The target is a phage XkdN-like protein from Bacillota, or possibly one domain of it. The binder is a nanobody of 118 residues, with both chains numbered sequentially rather than by an antibody scheme.

Target sequence: MSLTAFLKENVPNPFDEVNFVVSERFRDENGDPVAWKLRAMNPEKSLLSSDNAMCIDKKGNADFKVSAYYKNIVVNSVVFPNLYDKSLQDSYNVMSPDDLLNVMLNSREFNRLLKKCQEINGLDKDFDILKDEVKN

Starting nanobody: QVQLQESGGGLVQAGGSLRLSCAGSGRTSSILLMAWFRQAPGKEREFVSSIIHALGDPVYRDSVKGRFTIARDNAANAVYLQMNSLKPEDTAVYYCAAVLNDSDPWYWGQGTQVTVSS

Modelled complex:
């Protein structure tokens, strides 16, 4: 069995950027809505998204912050705007991407962005393609 | 709200293998994360492994990496732990856990005993 099917030149890029208008409040100089650019996480970023949300104390008690996990997915999936940009963070008087998202977006806008980030990363609950096989 | 039932524990010699299963019932469509923990007598409960999606990236405690494999079957509302190259120090009660959201408590199974003899 040849490895030809797996060579980089023979497979589509799994990290292509996706344009998504999170909110029409973000407009360019012409008054047109500006899309955010999103990209699927690589495995390392995906693992860090969940690892950084898990806390285990000295007694072995675990806590998993679902809200922190969701913020991690968004921060690791957004390419544009650069949520780490100092001038952008300064304009909102924050010092982290997590805090930036919390003040930059309302809950509806954040949930729209989160759902799209989950979709491009294959993390939504309706990812199971076995539904189509059952119908056949 | 979510009930979890472990199975597959038992007695095995060092170097052997066991496969644990955990079946969920109730509000299982709302489960975000499933995990395995273990507790040896006189010790604190400790994290073993977790997984969010069937095709997601599982997380492992360092001491079990390469020996244990977690898998999740969303259609069956189940999580599994394949334990290979077992050591006496893996002896513990193994607990299945589920996380839904920040406002719900963690849901826990009753545990299944794993005993690894030297």

The target's site includes a helix bearing S46, L47, S50 and D51, strands carrying M54 and F64, a helical stretch from V66 to Y70, and a loop that runs through L123 into the helix holding F127. Every structure and effect on binding here comes from computation, not experiment. Each step mutates the parent sequence, meaning the best design so far, and is compared with it.

Problem: Binder I31 in CDR1 has no steady target contact, while D102 in CDR3 rests against target V66 and hydrogen-bonds to S67 and the backbone of both. What should I31L+D102F do to binding?

Solution: It is expected to weaken binding greatly, and no reliable pose emerges. Phenylalanine cannot make aspartate's hydrogen bonds, a plausible cause, though the pair leaves the blame unsettled.

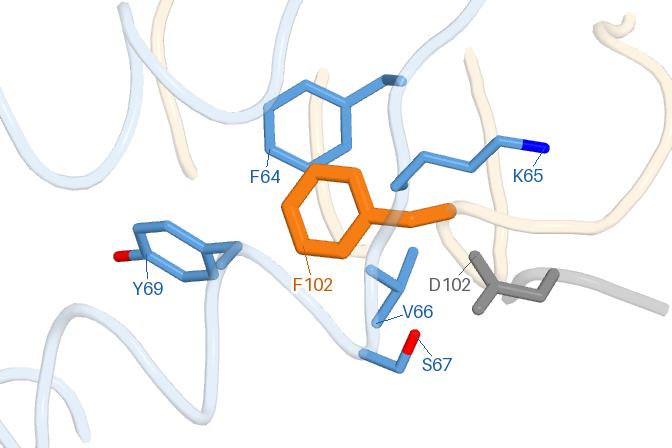
D102F laid onto the parent's pose near target V66 and S67, with the old side chain gray, the new one orange and target residues blue. Only one of the repeated predictions is pictured each time, with dashes for its possible hydrogen bonds; the discussion ignores those that don't recur across predictions.

Problem: Neither binder I31 nor L55 in CDR2 steadily touches the target. Is there a penalty for I31V+L55K?

Solution: None is predicted, and no bonus either. Both new side chains stay clear of the target, which may explain the tolerance, although binder H53 gains a hydrogen bond to target D126. The parent stays.

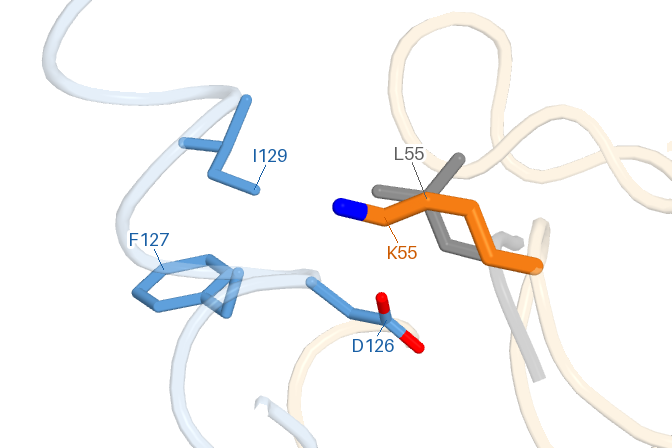
L55K with target D126, F127 and I129.

Problem: Binder D102 hydrogen-bonds to target V66 and S67. Is D102S worth making?

Solution: Probably not: predicted binding falls sharply, with no dependable pose. Serine is polar too, but probably lacks the reach and charge that let a carboxylate hold this piece of backbone.

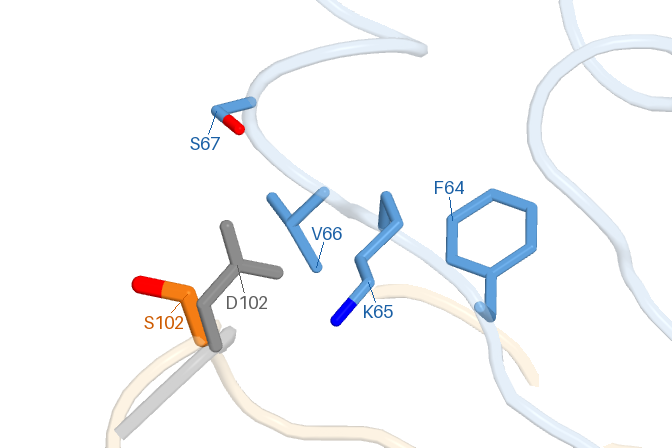
D102S laid onto the parent's pose beside target V66 and S67.

Problem: Binder H53 in CDR2 lies against target L123. Is H53I a gain or a loss?

Solution: A predicted gain, and it becomes the parent sequence. I53 meets target F127, while binder L55 reaches G122 and framework residues R72 and N74 reach L130 and V134. An aliphatic side chain seems to suit this hydrophobic helix face better than a polar ring.

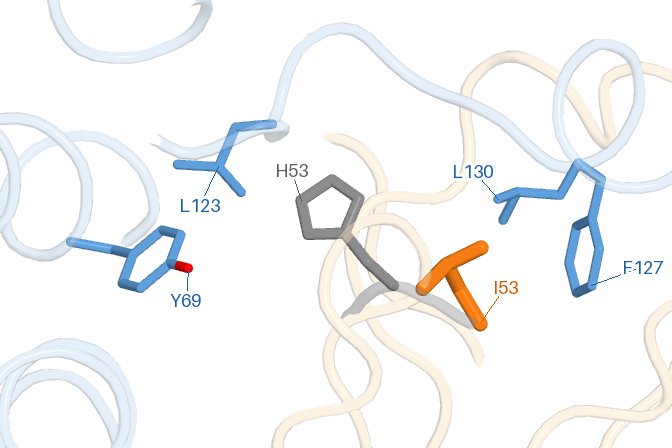
H53I among target L123, F127 and L130.

Problem: Binder I53 now leans on target F127. Does I53R make a stronger binder, a weaker one or no difference?

Solution: A much weaker one, by prediction. Arginine forms a salt bridge with target D126 and a backbone hydrogen bond with F127, but the pose shifts. Binder S29, M34 and R72 lose their contacts with D126, F127 and L130, so the new bonds apparently come at the expense of the surrounding fit.

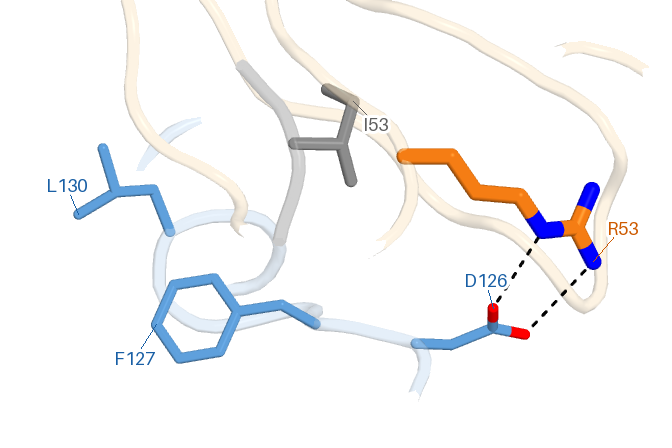
I53R with target D126, F127 and L130.

Problem: Binder V59 in CDR2 only grazes target S50 and D51, and N101 in CDR3 grazes V66. What is the expected effect of V59L+N101S?

Solution: Binding is expected to improve, and both mutations are carried forward. L59 reaches target M54, while S101 remains marginal. Binder E44 gains a salt bridge to target K59, and L55 leaves G122. Leucine's longer reach toward methionine is an appealing explanation, but neither mutation is tested alone.

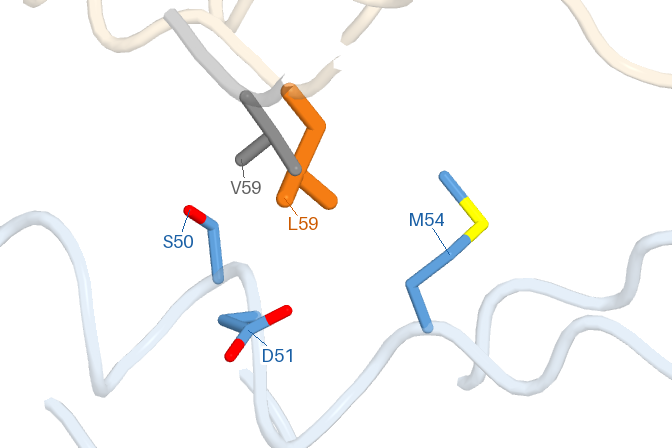
V59L beside target S50, D51 and M54.

Problem: Binder S101 just brushes target V66. Does S101D carry a penalty?

Solution: Neither penalty nor bonus is predicted, so S101 stays. Aspartate is equally peripheral, and binder L55 regains target G122. This position seems to have little stake in the interface.

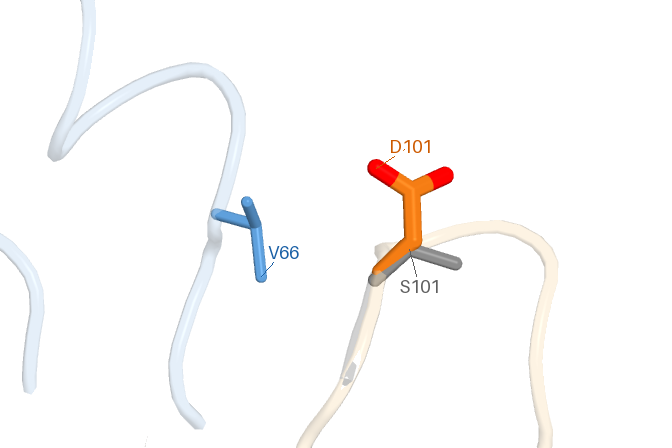
S101D near target V66.

Problem: Binder L55 sits against target L123. Is L55F worthwhile?

Solution: Probably not, as binding is predicted to fall. The ring touches target M41 and N121 as well as L123, while the salt bridge from binder E44 to target K59 disappears. The extra bulk may fit awkwardly despite touching more surface.

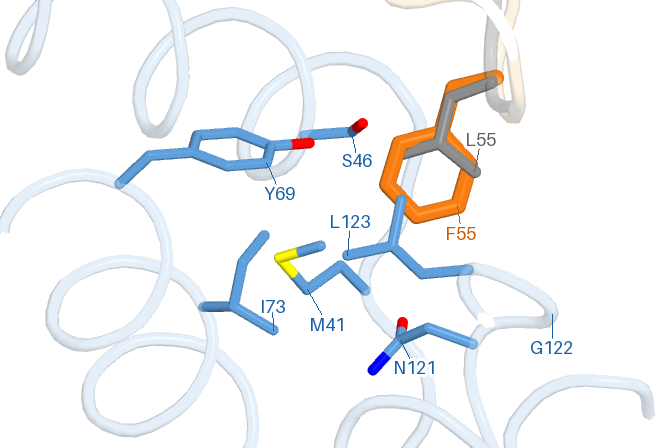
L55F among target M41, N121 and L123.

Problem: In CDR2, binder I52 contacts target S50 and Y69, while D57 lies against S46 and L47 and hydrogen-bonds to S46. Is I52S+D57A a gain or a loss?

Solution: A large predicted loss, with no convincing pose. The pair removes both hydrophobic bulk and a hydrogen-bonding group, and either could be responsible.

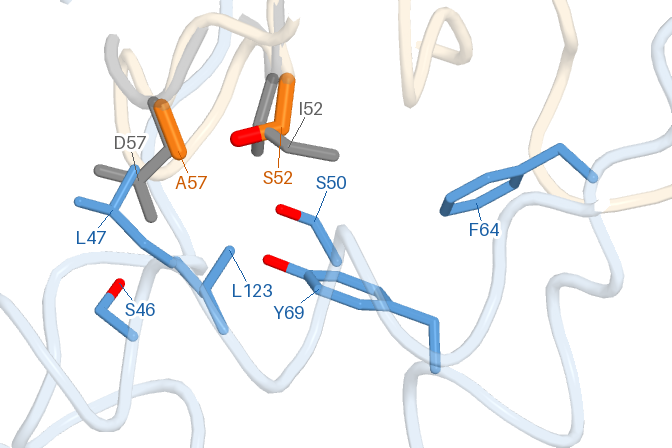
I52S+D57A laid onto the parent's pose near target S46, L47, S50 and Y69.

Problem: Binder W106 in CDR3 rests on target D63 and F64. Where does W106K belong: stronger, weaker or unchanged?

Solution: Far weaker in the model, which finds no trustworthy pose. Lysine might seem a good partner for D63, but it probably cannot replace the broad aromatic surface that tryptophan offers this strand.

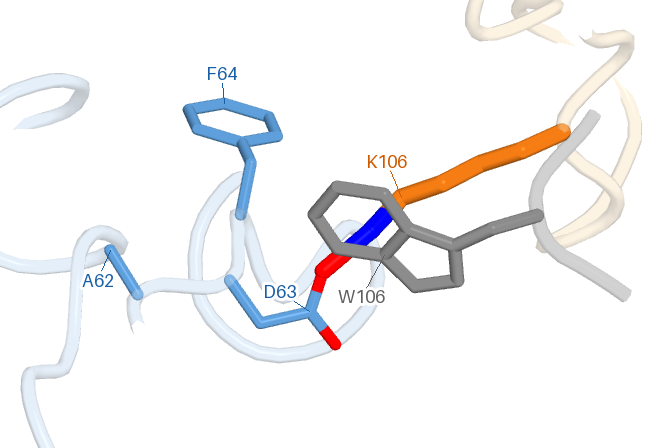
W106K beside target A62, D63 and F64.

Problem: Binder L55 touches target L123, and W106 covers D63 and F64. What should L55M+W106H do?

Solution: It is expected to diminish binding greatly. M55 keeps the L123 contact, but H106 has no steady partner and binder E44 loses its salt bridge. Given the previous step, losing tryptophan is the likelier cause, though it is not isolated here.

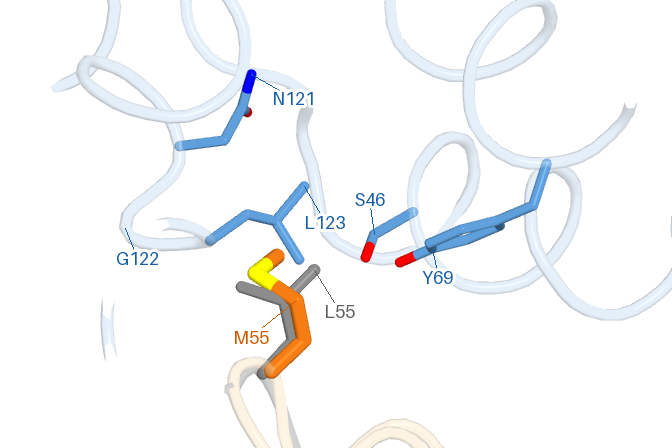
L55M near target S46, Y69 and L123.

Problem: Binder S50 in CDR2 skims target M54, and binder L55 contacts L123. Any penalty from S50G+L55K?

Solution: Yes, a heavy one is predicted. G50 has no steady contact, while K55 still touches L123. Binder L59 gains target S50, but D57 loses its packing against S46 and D102 loses its hold on V66. Glycine may loosen the nanobody's binding face. Lysine could also contribute, since it was tolerated earlier only when position 55 was clear of the target.

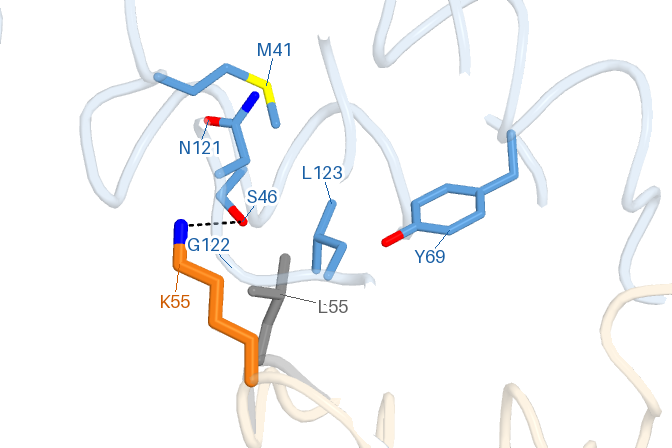
L55K near target M41, S46 and L123.

Problem: Binder I53 rests on target F127, and P58 in CDR2 hardly reaches L47. Is I53L+P58A worth it?

Solution: Not for binding: little change is expected, and the parent stays. L53 has no steady contact and A58 remains marginal. Binder M34 leaves target F127, R72 moves from L130 to F127, and S29 gains D128. These rearrangements may compensate, suggesting that direct contact from position 53 to F127 is dispensable.

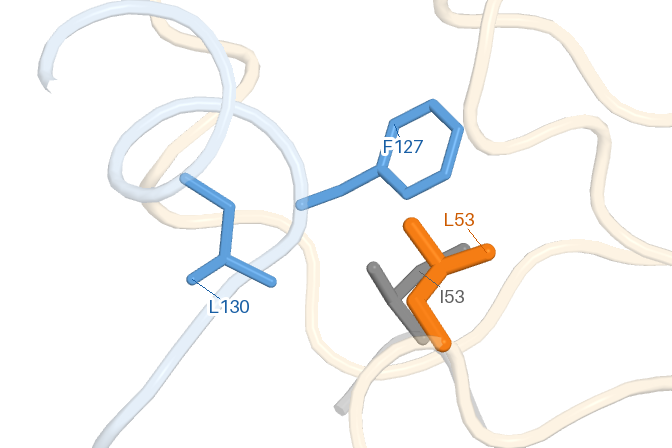
I53L with target F127 and L130.

Problem: Binder L33 in CDR1 lies against target F64. Gain or loss for L33D?

Solution: A severe predicted loss, leaving no reliable pose. Burying a carboxylate against a phenyl ring would strip away its water with little in return.

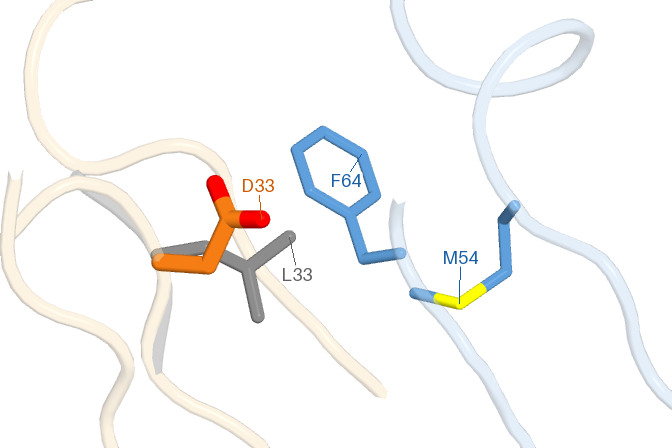
L33D laid onto the parent's pose beside target M54 and F64.

Problem: Binder L55 contacts target L123. Does L55N count as stronger, weaker or unchanged?

Solution: Stronger, by prediction, and it joins the parent sequence. Asparagine keeps the L123 contact and adds a hydrogen bond to target S46, although binder D57 no longer packs against that serine. A compact amide seems well suited to this boundary between polar and hydrophobic surface.

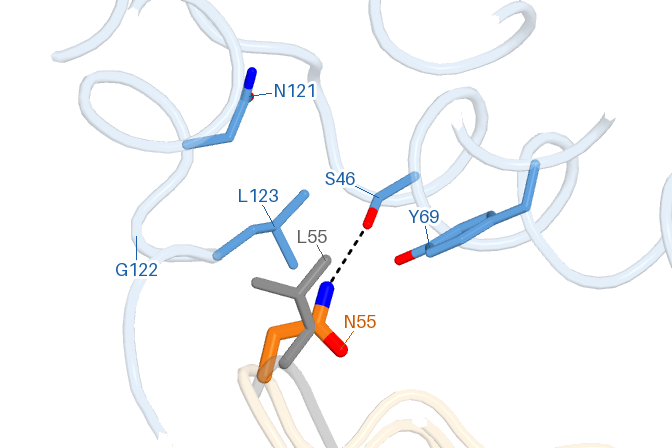
L55N with target S46 and L123.

Problem: Binder T28 in CDR1 scarcely touches target F127. What effect is expected from T28Y?

Solution: Essentially none on predicted binding, so T28 stays. Tyrosine lies against F127 and D128 and hydrogen-bonds to D128. Binder L33 gains target M54 and D102 gains K65, while E44 loses its salt bridge. The contacts alone do not explain why so much new surface brings no benefit.

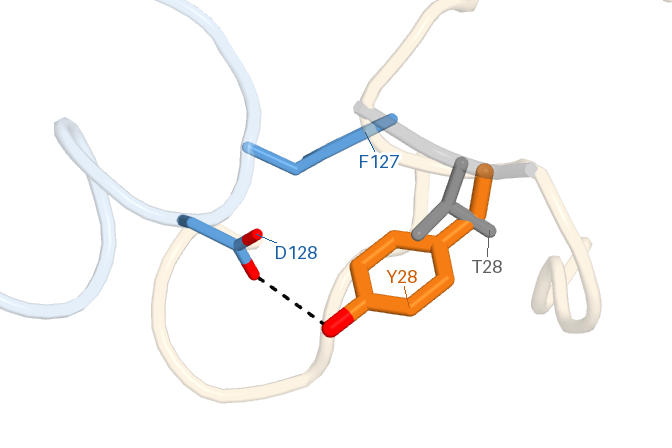
T28Y beside target F127 and D128.

Problem: Binder L32 in CDR1 nestles against target V66 and Y69, and L59 against D51 and M54. Is there a penalty for L32F+L59F?

Solution: Yes, a large predicted one. Both rings keep those partners, with F32 adding target Y70 and F59 adding S50. Binder I53 gains D126, but E44 loses its salt bridge, and the hydrogen bonds of N55 and D57 switch from S46 to Y69 and S50, respectively. One or both rings may be too bulky to preserve the fit.

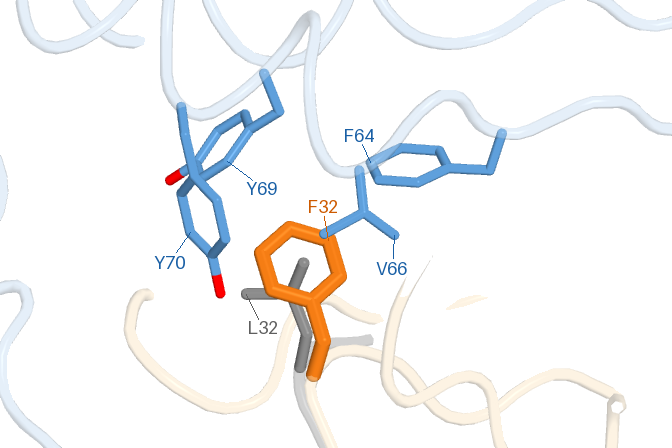
L32F among target V66, Y69 and Y70.

Problem: Binder L33 rests on target F64. Is L33R worth making?

Solution: Probably not: predicted binding drops steeply, and no dependable pose remains. With both aspartate and arginine faring badly, this spot appears to need hydrophobic packing and to reject charge of either sign.

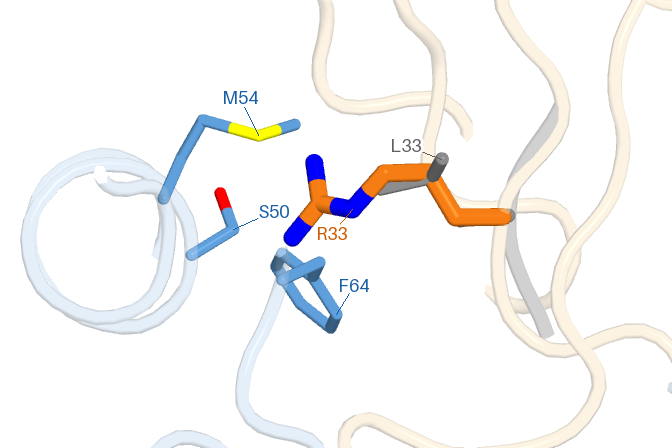
L33R laid onto the parent's pose near target S50, M54 and F64.

The best design overall carries H53I+L55N+V59L+N101S. It is predicted to bind far better than the starting nanobody, with a confidently modelled interface.

Final nanobody: QVQLQESGGGLVQAGGSLRLSCAGSGRTSSILLMAWFRQAPGKEREFVSSIIIANGDPLYRDSVKGRFTIARDNAANAVYLQMNSLKPEDTAVYYCAAVLSDSDPWYWGQGTQVTVSS

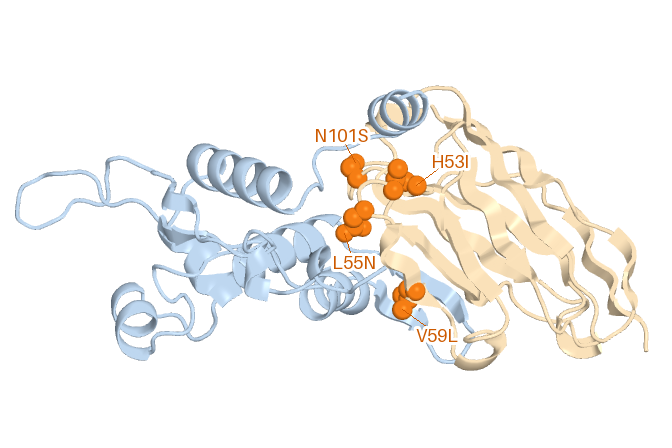
The final complex, with the target pale blue, the binder pale orange and side chains that differ from the start as orange spheres.

Against this target, the predictions favor a hydrophobic core held by well-placed hydrogen bonds. The clearest anchors are binder L33 and W106 around target F64, and D102 at V66 and S67. In CDR2 they favor a medium aliphatic side chain at 53, near the F127 helix, and asparagine at 55, between target S46 and L123. Binder L32, I52, D57 and L59 also look worth keeping, although the evidence comes from paired mutations. Binder positions 28 and 101 appear more forgiving.

The predictions argue against charge at binder position 33, arginine at 53, phenylalanine at 55, and giving up either W106 or D102. Larger rings at 32 and 59 together also fare poorly. A side chain that touches more of the target is often no better in these models, so the preference is for one that fits while leaving the neighboring contacts intact.